# Designing an antibody Fv against diphthamide biosynthesis protein 3

The target is diphthamide biosynthesis protein 3, a small eukaryotic protein that helps build diphthamide, a modified histidine in elongation factor 2. The binder is an antibody Fv, made of heavy-chain and light-chain variable domains.

Target sequence: MGAYYDEIEIEDMVWDAEKRVYHYPCPCGDRFEISRQQLANYEDIATCPSCSLIIRVIYDPVSRHFVR

Starting binder: VH: EVQLVESGGGLIQPGGSLRLSCAASGFTISWEVLSWVRQAPGKGLEWVSVIVTSRRTYYADSVKGRFTISRDNSKNTLYLQMSSLRAEDTAVYYCARLESGRFDYWGQGTMVTVSS VL: DIQMTQSPFTLSASVGDRVTITCRASQSINNHLNWYQQKPGKAPKLLIYAASNLQSGVPSRFSGSESGTDFTLTISSLQPEDFATYYCQQHKGIAKTFGQGTKVEIK

Computed backbone of the complex, before any changes:
């Protein structure tokens, strides 16, 4: 339980318009990613494409303005 | 051109302290993930430490509590503060950039010898 | 921590030989495995990433493969410049563990 490397506020992630994901730096030198569609589905795990680390994304499930 | 240059190695007695520097050029270190990797004479490579952000640093178990990785963005320089040094810390210390799990650029290394 | 067990430790070979080096991970690491070449007095050089992808500028005689937790570096026809020490490196998690190395020597 709780196998994530960190918990990161959505406001501290950076929107990548080209890939259409929010991203955050990973210790492997790549970035954790989570899409707006994933956030709209109430997902809160961002994954790294280059390693097995994950983070939990903290956001307000009521407002969720970041998915619009 | 990307370049990493280590310095600060030398001979030190057990229990002593030493700070290694890694001057970076050709990229801005504040946007990258940087690491120290060491190699004891005649031995293999051993990952030592990684810095992701100023507050997100990680260490191999063999150096936890004794080594501190840090950086000074205004000088574009990575540091490794080593304390409570032991004979088994004797090695060439490389700084390297991590990209997608791989070490893509390495410095030339700096030698640290811990001997009485 | 994930341990990487590399074999053999030393390998004697002749120019033209097919050379195979193996790394075994102590647990599943997916394809998060790289291979490096190191010559004496030099920093390591990346050869293979993601278990099987050839780094730009690396000759096609180098290849990588995986089966479960076993990873293999192959040199299809050894050249004089390939006499060196080879390391695998995993990056599943935070720690970036290397194998012990395989020294490829002239027979």
């Amino acid at each position: 339980m709780g196998a994530y490397y960190d918990e990161i506020e959505i406001e501290d992630m950076v929107w990548d318009a080209e890939k259409r994901v929010y991203h955050y730096p990973c210790p492997c030198g790549d970035r954790f990613e989570i899409s707006r569609q994933q956030l709209a589905n109430y997902e809160d795990i961002a994954t790294c494409p280059s390693c097995s680390l994950i983070i939990r994304v903290i956001y307000d499930p009521v407002s969720r303005h970041f998915v619009r | 051109e990307v370049q990493l240059v280590e310095s600060g190695g030398g001979l030190i007695q057990p229990g002593g302290s030493l700070r290694l520097s890694c001057a970076a050029s050709g990229f801005t270190i504040s946007w990258e993930v940087l690491s120290w990797v060491r190699q004891a004479p005649g031995k293999g490579l051993e990952w030592v430490s990684v810095i992701v952000t100023s507050r997100r640093t990680y260490y191999a178990d063999s150096v936890k509590g004794r080594f501190t990785i840090s950086r000074d963005n205004s000088k574009n320089t990575l540091y490794l503060q080593m304390s409570s040094l032991r004979a088994e810390d004797t090695a060439v210390y490389y700084c390297a950039r991590l990209e997608s799990g791989r070490f893509d650029y390495w410095g030339q290394g700096t030698m640290v010898t811990v001997s009485s | 921590d994930i341990q990487m067990t590399q074999s053999p430790f030393t390998l004697s070979a002749s120019v033209g030989d097919r050379v195979t080096i193996t790394c075994r991970a102590s647990q599943s690491i997916n394809n998060h495995l790289n291979w490096y070449q190191q010559k004496p007095g030099k920093a390591p050089k990346l050869l293979i990433y993601a278990a099987s992808n050839l780094q730009s500028g690396v000759p096609s005689r180098f290849s990588g493969s995986e089966s479960g937790t076993d990873f293999t570096l192959t040199i299809s026809s050894l050249q004089p410049e390939d006499f060196a020490t080879y390391y695998c490196q995993q990056h599943k998690g935070i720690a970036k563990t290397f194998g012990q190395g395989t020294k490829v020597e002239i027979k």

The site on the target includes Tyr5, Asp6 and Ile8, the stretch from Tyr24 to Asp30, and the loop from Pro49 to Leu53. Residues are numbered sequentially along each chain, not by an antibody numbering scheme.

All structures and binding effects described here are computed predictions, not measurements. Each design is built on and compared with the baseline, the best design up to that point.

## Heavy-chain S100K

Heavy-chain Ser100, in CDR-H3, makes a backbone-to-backbone hydrogen bond with target Cys28. What is the binding outcome of S100K?

Result: A predicted improvement, and this design becomes the baseline. Lysine keeps the backbone bond and packs against target Asp30, while heavy-chain Leu98 gains contact with Cys28. The longer, positive side chain probably suits the acidic Asp30, although no salt bridge is modelled.

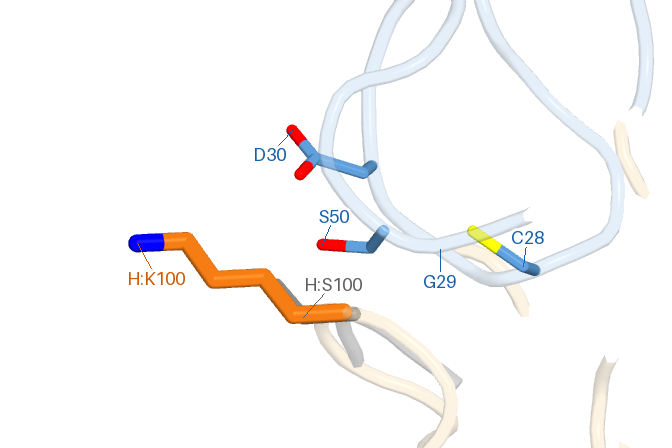
Heavy-chain S100K near target Cys28, Gly29 and Asp30, with the old side chain in gray, the new one in orange and target residues in blue. Throughout, dashed lines are the polar contacts of just the one model drawn; some don't hold up in repeat predictions, and the text doesn't count them.

## Light-chain G93K

Light-chain Gly93, in CDR-L3, only grazes target Leu53. Would G93K hurt how this binder sticks to the target?

Result: Yes, it is predicted to hurt, and the baseline stays. No reliable bound structure emerges, so contacts cannot explain the loss. One possibility is that a new positive charge sits poorly beside light-chain Lys92.

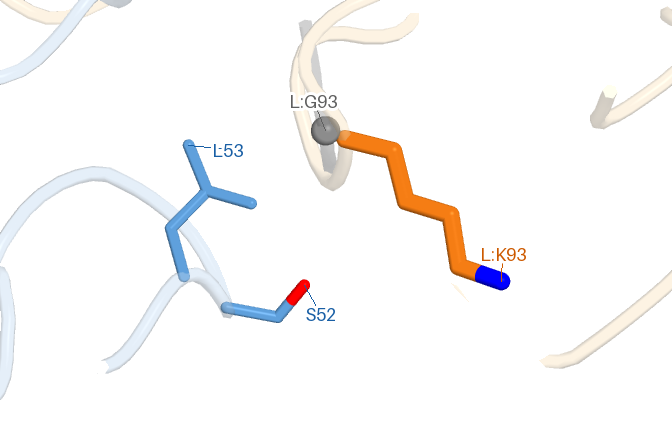
Light-chain G93K with target Ser52 and Leu53.

## Light-chain I94L

Light-chain Ile94, in CDR-L3, rests against target Tyr5, Pro27 and Leu53. Would I94L be a step backward?

Result: No, the prediction is more like standing still, and isoleucine stays. Leucine retains only the Pro27 contact, while heavy-chain Val33 also comes to touch Pro27. This hydrophobic patch seems to tolerate a change in side-chain branching.

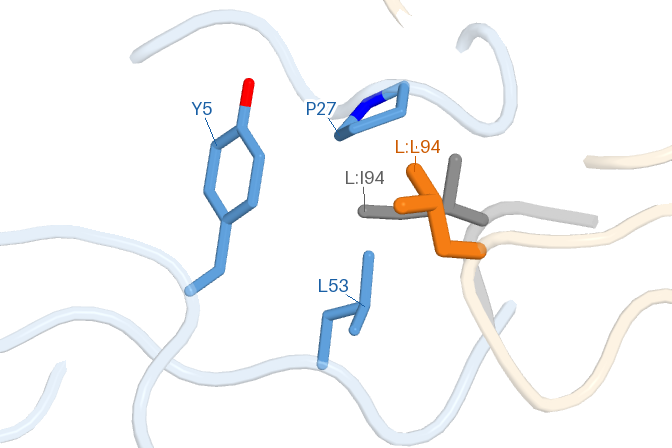
Light-chain I94L with target Tyr5, Pro27 and Leu53.

## Heavy-chain Y58V

Heavy-chain Tyr58, in CDR-H2, packs against target Tyr5 and hydrogen-bonds to it. Would the Y58V variant be preferred over the baseline?

Result: No; neither is predicted to bind better, so tyrosine remains. Valine scarcely reaches Tyr5 and Pro27, and heavy-chain Lys100 loses its backbone bond to target Cys28. Meanwhile, light-chain His91 gains packing on target Ser50, and the light-chain Lys92 backbone gains a hydrogen bond to target Ser52. These gains may offset the losses, or Tyr58 may contribute little.

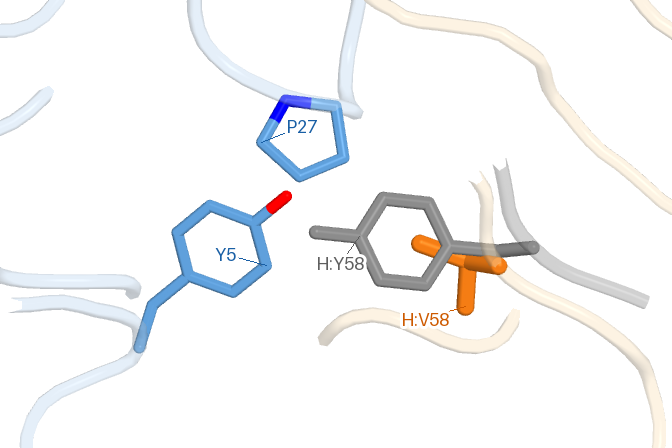
Heavy-chain Y58V with target Tyr5 and Pro27.

## Heavy-chain R56Y and light-chain H32K

Heavy-chain Arg56, in CDR-H2, forms a salt bridge with target Asp6 and both packs against and hydrogen-bonds to Tyr24. Light-chain His32, in CDR-L1, lies against target Ser50 and Cys51 and bonds to the Ser50 backbone. Were the binder to carry R56Y and H32K, how would it fare?

Result: Likely worse than the baseline, so neither substitution is kept. The variant has no dependable predicted pose. Losing the salt bridge or trading a compact ring for a flexible, charged lysine could each matter, and this design cannot separate them.

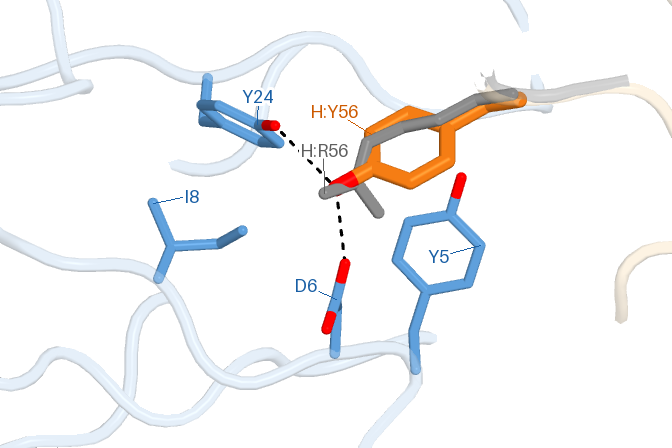
Heavy-chain R56Y with target Tyr5, Asp6, Ile8 and Tyr24.

## Heavy-chain Y58F

Heavy-chain Tyr58 meets target Tyr5 through both packing and a hydrogen bond. What does Y58F, which removes the hydroxyl, do to binding?

Result: No meaningful shift is predicted, and the baseline is unchanged. Phenylalanine still packs against Tyr5 but loses the hydrogen bond. Together with the valine variant, this suggests that the bond adds little here.

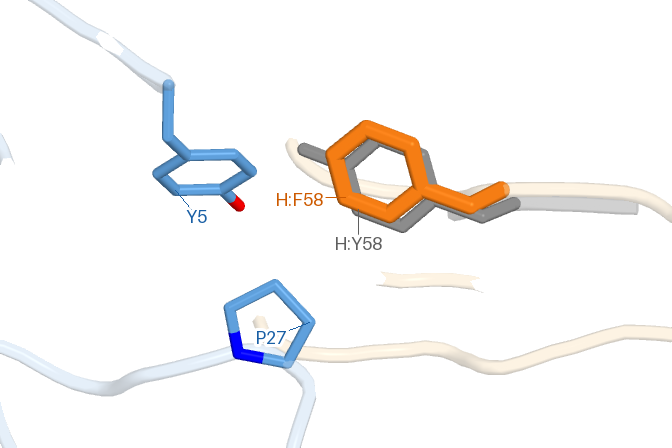
Heavy-chain Y58F with target Tyr5 and Pro27.

## Heavy-chain K100N and G101P

Heavy-chain Lys100 and Gly101, in CDR-H3, each hydrogen-bond through their backbone to that of target Cys28, and Lys100 also touches Asp30. Would K100N with G101P hurt binding?

Result: Yes, it is predicted to hurt greatly, and both substitutions are dropped. The complex cannot be modelled with confidence. Proline lacks a backbone NH and restricts loop shape, so it could disrupt the pairing with Cys28, while asparagine gives up the positive charge near Asp30. Either or both may be responsible.

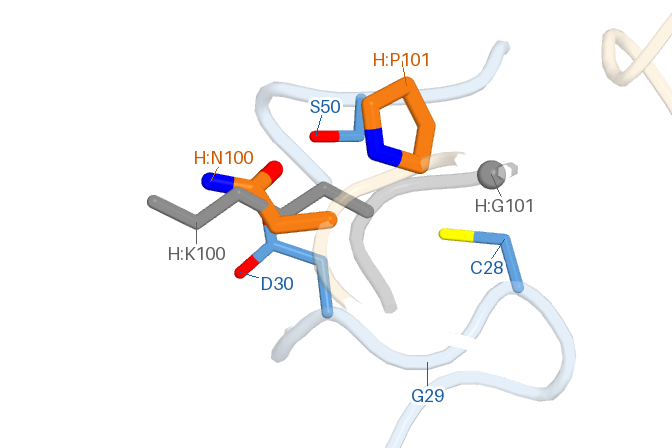
Heavy-chain K100N and G101P, laid onto the baseline's pose, with target Cys28, Gly29, Asp30 and Ser50.

## Light-chain K92D

Light-chain Lys92, in CDR-L3, packs against target Ser52 and shares a backbone-to-backbone hydrogen bond with it. Would K92D be a step backward?

Result: No, it is a predicted step forward and becomes the baseline. Aspartate keeps the backbone pairing and adds hydrogen bonds to the backbone and side chain of Ser52. A short carboxylate can accept bonds from both, which lysine's amine cannot, and this probably explains the gain.

Elsewhere, light-chain His91 gains packing on target Ser50. The improvement comes despite the loss of hydrogen bonds from heavy-chain Lys100 to target Cys28 and from light-chain His32 to Ser50.

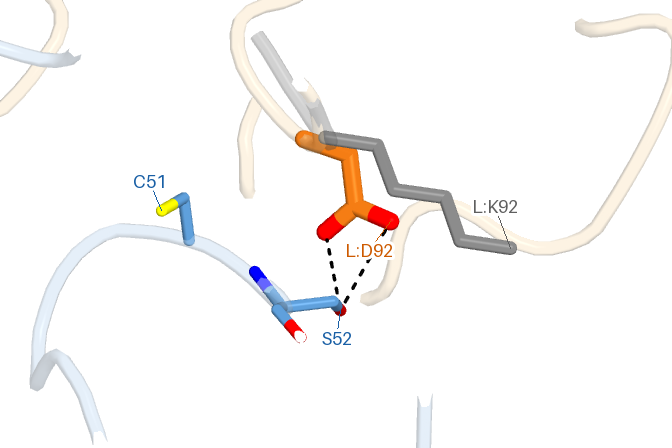
Light-chain K92D with target Cys51 and Ser52.

## Heavy-chain V50D

Heavy-chain Val50, in CDR-H2, makes only glancing contact with target Pro27. Would the V50D variant be preferred for engaging the target?

Result: No; the two are predicted to bind about equally, and valine stays. Aspartate is just as distant from Pro27, but its neighbours rearrange. Heavy-chain Arg56 trades its bonds with target Asp6 and Tyr24 for one to the Pro25 backbone, and heavy-chain Val52 loses contact with target Cys26. Light-chain Lys96 gains a bond to the Pro27 backbone. These changes may roughly cancel.

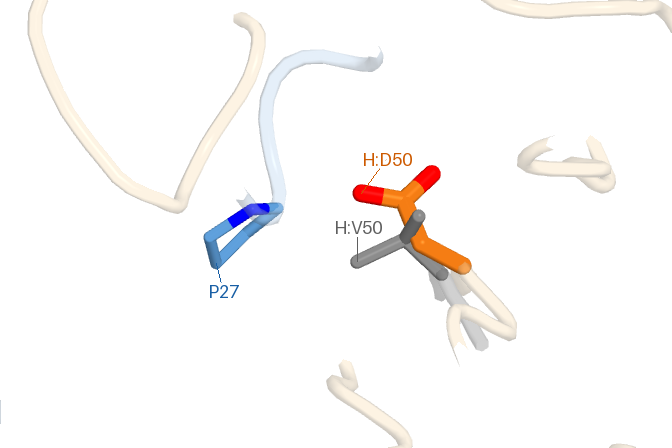
Heavy-chain V50D with target Pro27.

## Light-chain I94V

In the current baseline, light-chain Ile94 contacts target Pro27 and Leu53. Were the binder to carry I94V, how would it fare?

Result: Likely on par with the baseline, which keeps isoleucine. Valine packs against target Tyr5 and Leu53 instead. As with leucine, an aliphatic side chain seems to serve regardless of exactly which part of the patch it touches.

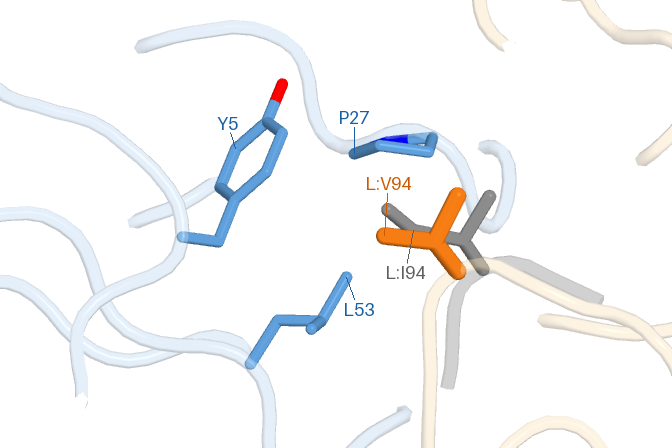
Light-chain I94V with target Tyr5, Pro27 and Leu53.

## Heavy-chain Y58H

Heavy-chain Tyr58 now packs against target Tyr5 and Pro27, without a hydrogen bond. What is the binding outcome of Y58H?

Result: A computed improvement, and histidine is carried forward. It keeps the packing and adds a hydrogen bond to Tyr5, while heavy-chain Arg56 loses its bond to target Tyr24. The smaller polar ring may combine packing and bonding with better geometry. That explanation is tentative, since removing tyrosine's bond to Tyr5 made no clear difference earlier.

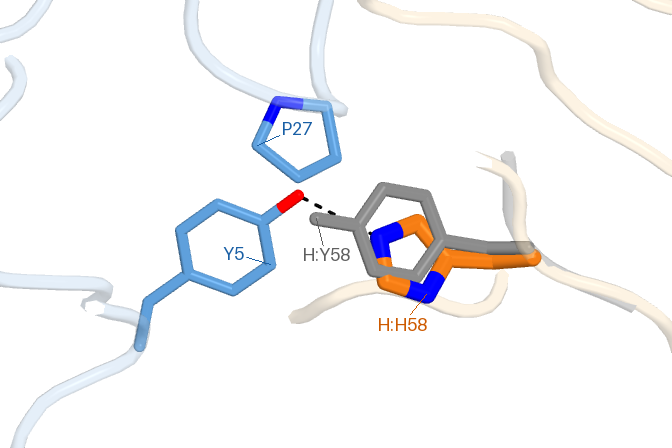
Heavy-chain Y58H with target Tyr5 and Pro27.

## Light-chain D92M

Light-chain Asp92 hydrogen-bonds to target Ser52 through both its backbone and its side chain. Would D92M hurt how the binder holds the target?

Result: Yes, binding is predicted to weaken, so aspartate stays. Methionine packs against Ser52 but hydrogen-bonds to it only through the backbone. Heavy-chain Arg56 gains contacts with target Tyr5 and Tyr24, apparently without making up the difference. Since aspartate does better than both lysine and methionine, its short hydrogen-bond acceptor is the likely advantage.

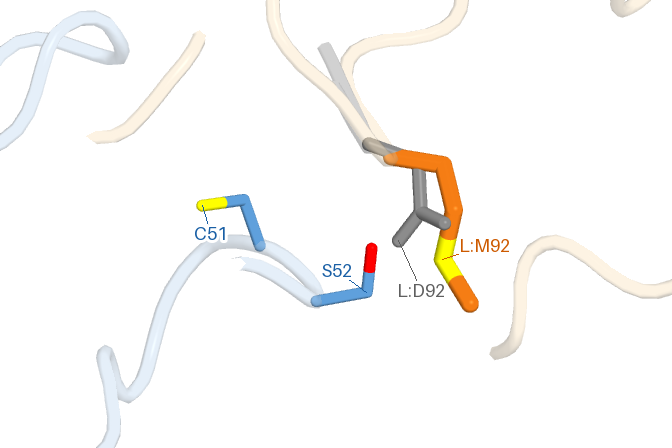
Light-chain D92M with target Cys51 and Ser52.

## Heavy-chain V52L

Heavy-chain Val52, in CDR-H2, lies against target Pro25, Cys26 and Pro27. Would V52L be a step backward?

Result: No, predicted binding holds about steady, and valine is retained. Leucine touches the same residues, and heavy-chain Arg56 gains packing and a hydrogen bond with target Tyr5. This proline-rich surface seems to accommodate the extra carbon without rewarding it.

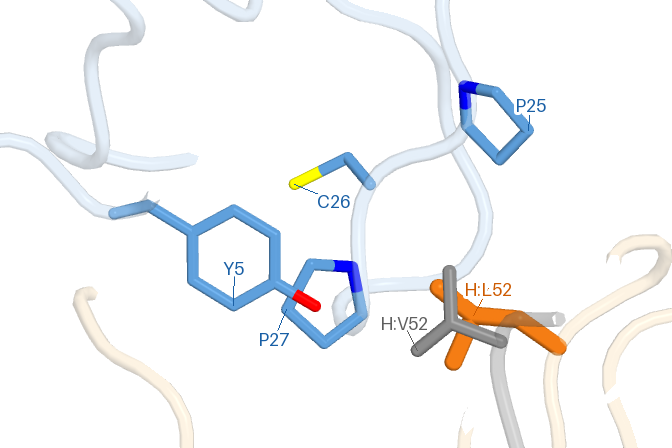
Heavy-chain V52L with target Tyr5, Pro25, Cys26 and Pro27.

## Heavy-chain W31E and light-chain G93K

Heavy-chain Trp31, in CDR-H1, just brushes target Arg31, and light-chain Gly93 does the same to target Leu53. Would a variant with W31E and G93K be preferred over the baseline?

Result: Yes, it is predicted to bind better, and both substitutions enter the baseline. Glu31 makes no consistent contact with the target. Lys93 hydrogen-bonds to target Ser52, and light-chain Asp92 gains a bond from its backbone to that serine.

G93K alone was unfavorable when its neighbour was Lys92, so the opposite charge of Asp92 may now help accommodate it. However, the baseline also differs at heavy-chain position 58, and W31E is never tested alone, so neither substitution can be given the credit.

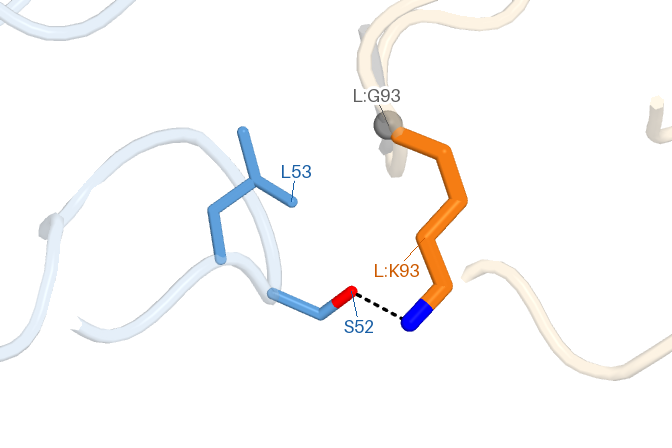
Light-chain G93K with target Ser52 and Leu53.

## Heavy-chain R56T

Heavy-chain Arg56 packs against target Tyr5 and Asp6 and forms a salt bridge with Asp6. Were the binder to carry R56T, how would it fare?

Result: Likely level with the baseline, so arginine stays. Threonine loses the salt bridge and only skims Tyr5. The bridge may be worth little because its charged groups would otherwise interact well with water.

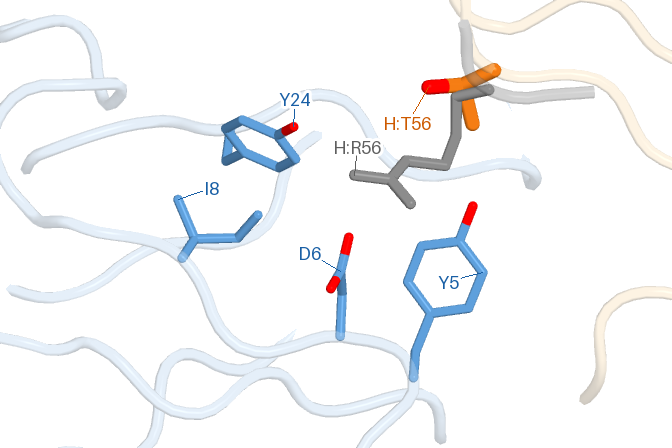
Heavy-chain R56T with target Tyr5, Asp6, Ile8 and Tyr24.

## Heavy-chain R56Y

Heavy-chain Arg56 still touches target Tyr5 and pairs with Asp6. What is the binding outcome of R56Y on its own?

Result: No meaningful shift is expected, and arginine is kept. Tyrosine packs against Tyr5, Asp6 and Tyr24 and hydrogen-bonds to the latter two, yet gains nothing over arginine. This tolerance points to light-chain H32K as the likelier problem in the earlier pair, although the baseline has changed since then.

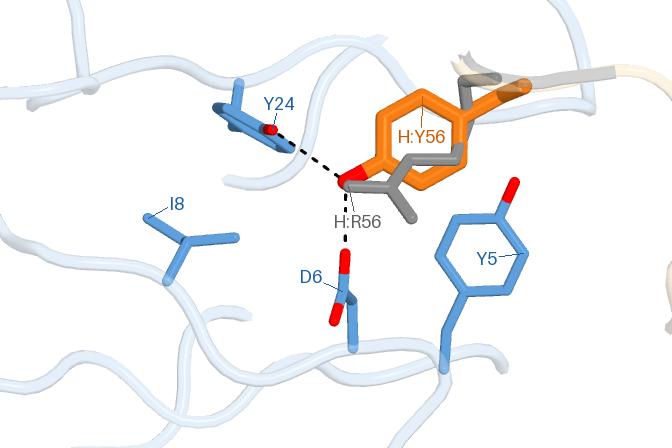
Heavy-chain R56Y with target Tyr5, Asp6, Ile8 and Tyr24.

## The best design

The best design carries heavy-chain W31E, Y58H and S100K, and light-chain K92D and G93K. It is predicted to bind far better than the starting binder, and its interface is modelled with confidence.

Final binder: VH: EVQLVESGGGLIQPGGSLRLSCAASGFTISEEVLSWVRQAPGKGLEWVSVIVTSRRTHYADSVKGRFTISRDNSKNTLYLQMSSLRAEDTAVYYCARLEKGRFDYWGQGTMVTVSS VL: DIQMTQSPFTLSASVGDRVTITCRASQSINNHLNWYQQKPGKAPKLLIYAASNLQSGVPSRFSGSESGTDFTLTISSLQPEDFATYYCQQHDKIAKTFGQGTKVEIK

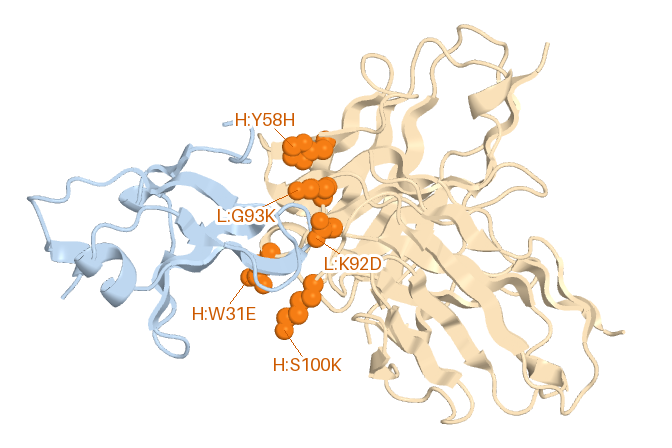
The whole final complex, with the target in pale blue, the binder in pale orange and the side chains that differ from the start as orange spheres.

## What this target wants from a binder

At target Cys28 to Asp30, the predictions favor close backbone pairing with CDR-H3. In the best design, heavy-chain Gly101 bonds to Cys28, while Lys100 bonds to Gly29 and packs against Asp30. A long, positive side chain does better than serine at position 100. Heavy-chain Val33 and Leu98 and light-chain Lys96 add packing around this stretch.

At target Ser50 to Ser52, they favor polar light-chain partners, most clearly aspartate at position 92. His91 bonds to the Ser50 backbone, and His32 covers Ser50 and Cys51. Lys93 also bonds to Ser52, but is favorable only in a design that includes Asp92 and heavy-chain Glu31.

Around target Tyr5, Pro25, Pro27 and Leu53, they favor histidine at heavy-chain position 58, with valine or leucine at heavy-chain 52 and isoleucine, leucine or valine at light-chain 94. Heavy-chain 56 accepts arginine, threonine or tyrosine, so its salt bridge to Asp6 appears optional.

The predictions argue against lysine or methionine at light-chain 92, adjacent lysines at light-chain 92 and 93, and heavy-chain K100N combined with G101P. Light-chain H32K also calls for caution, though it is tested only as part of a pair.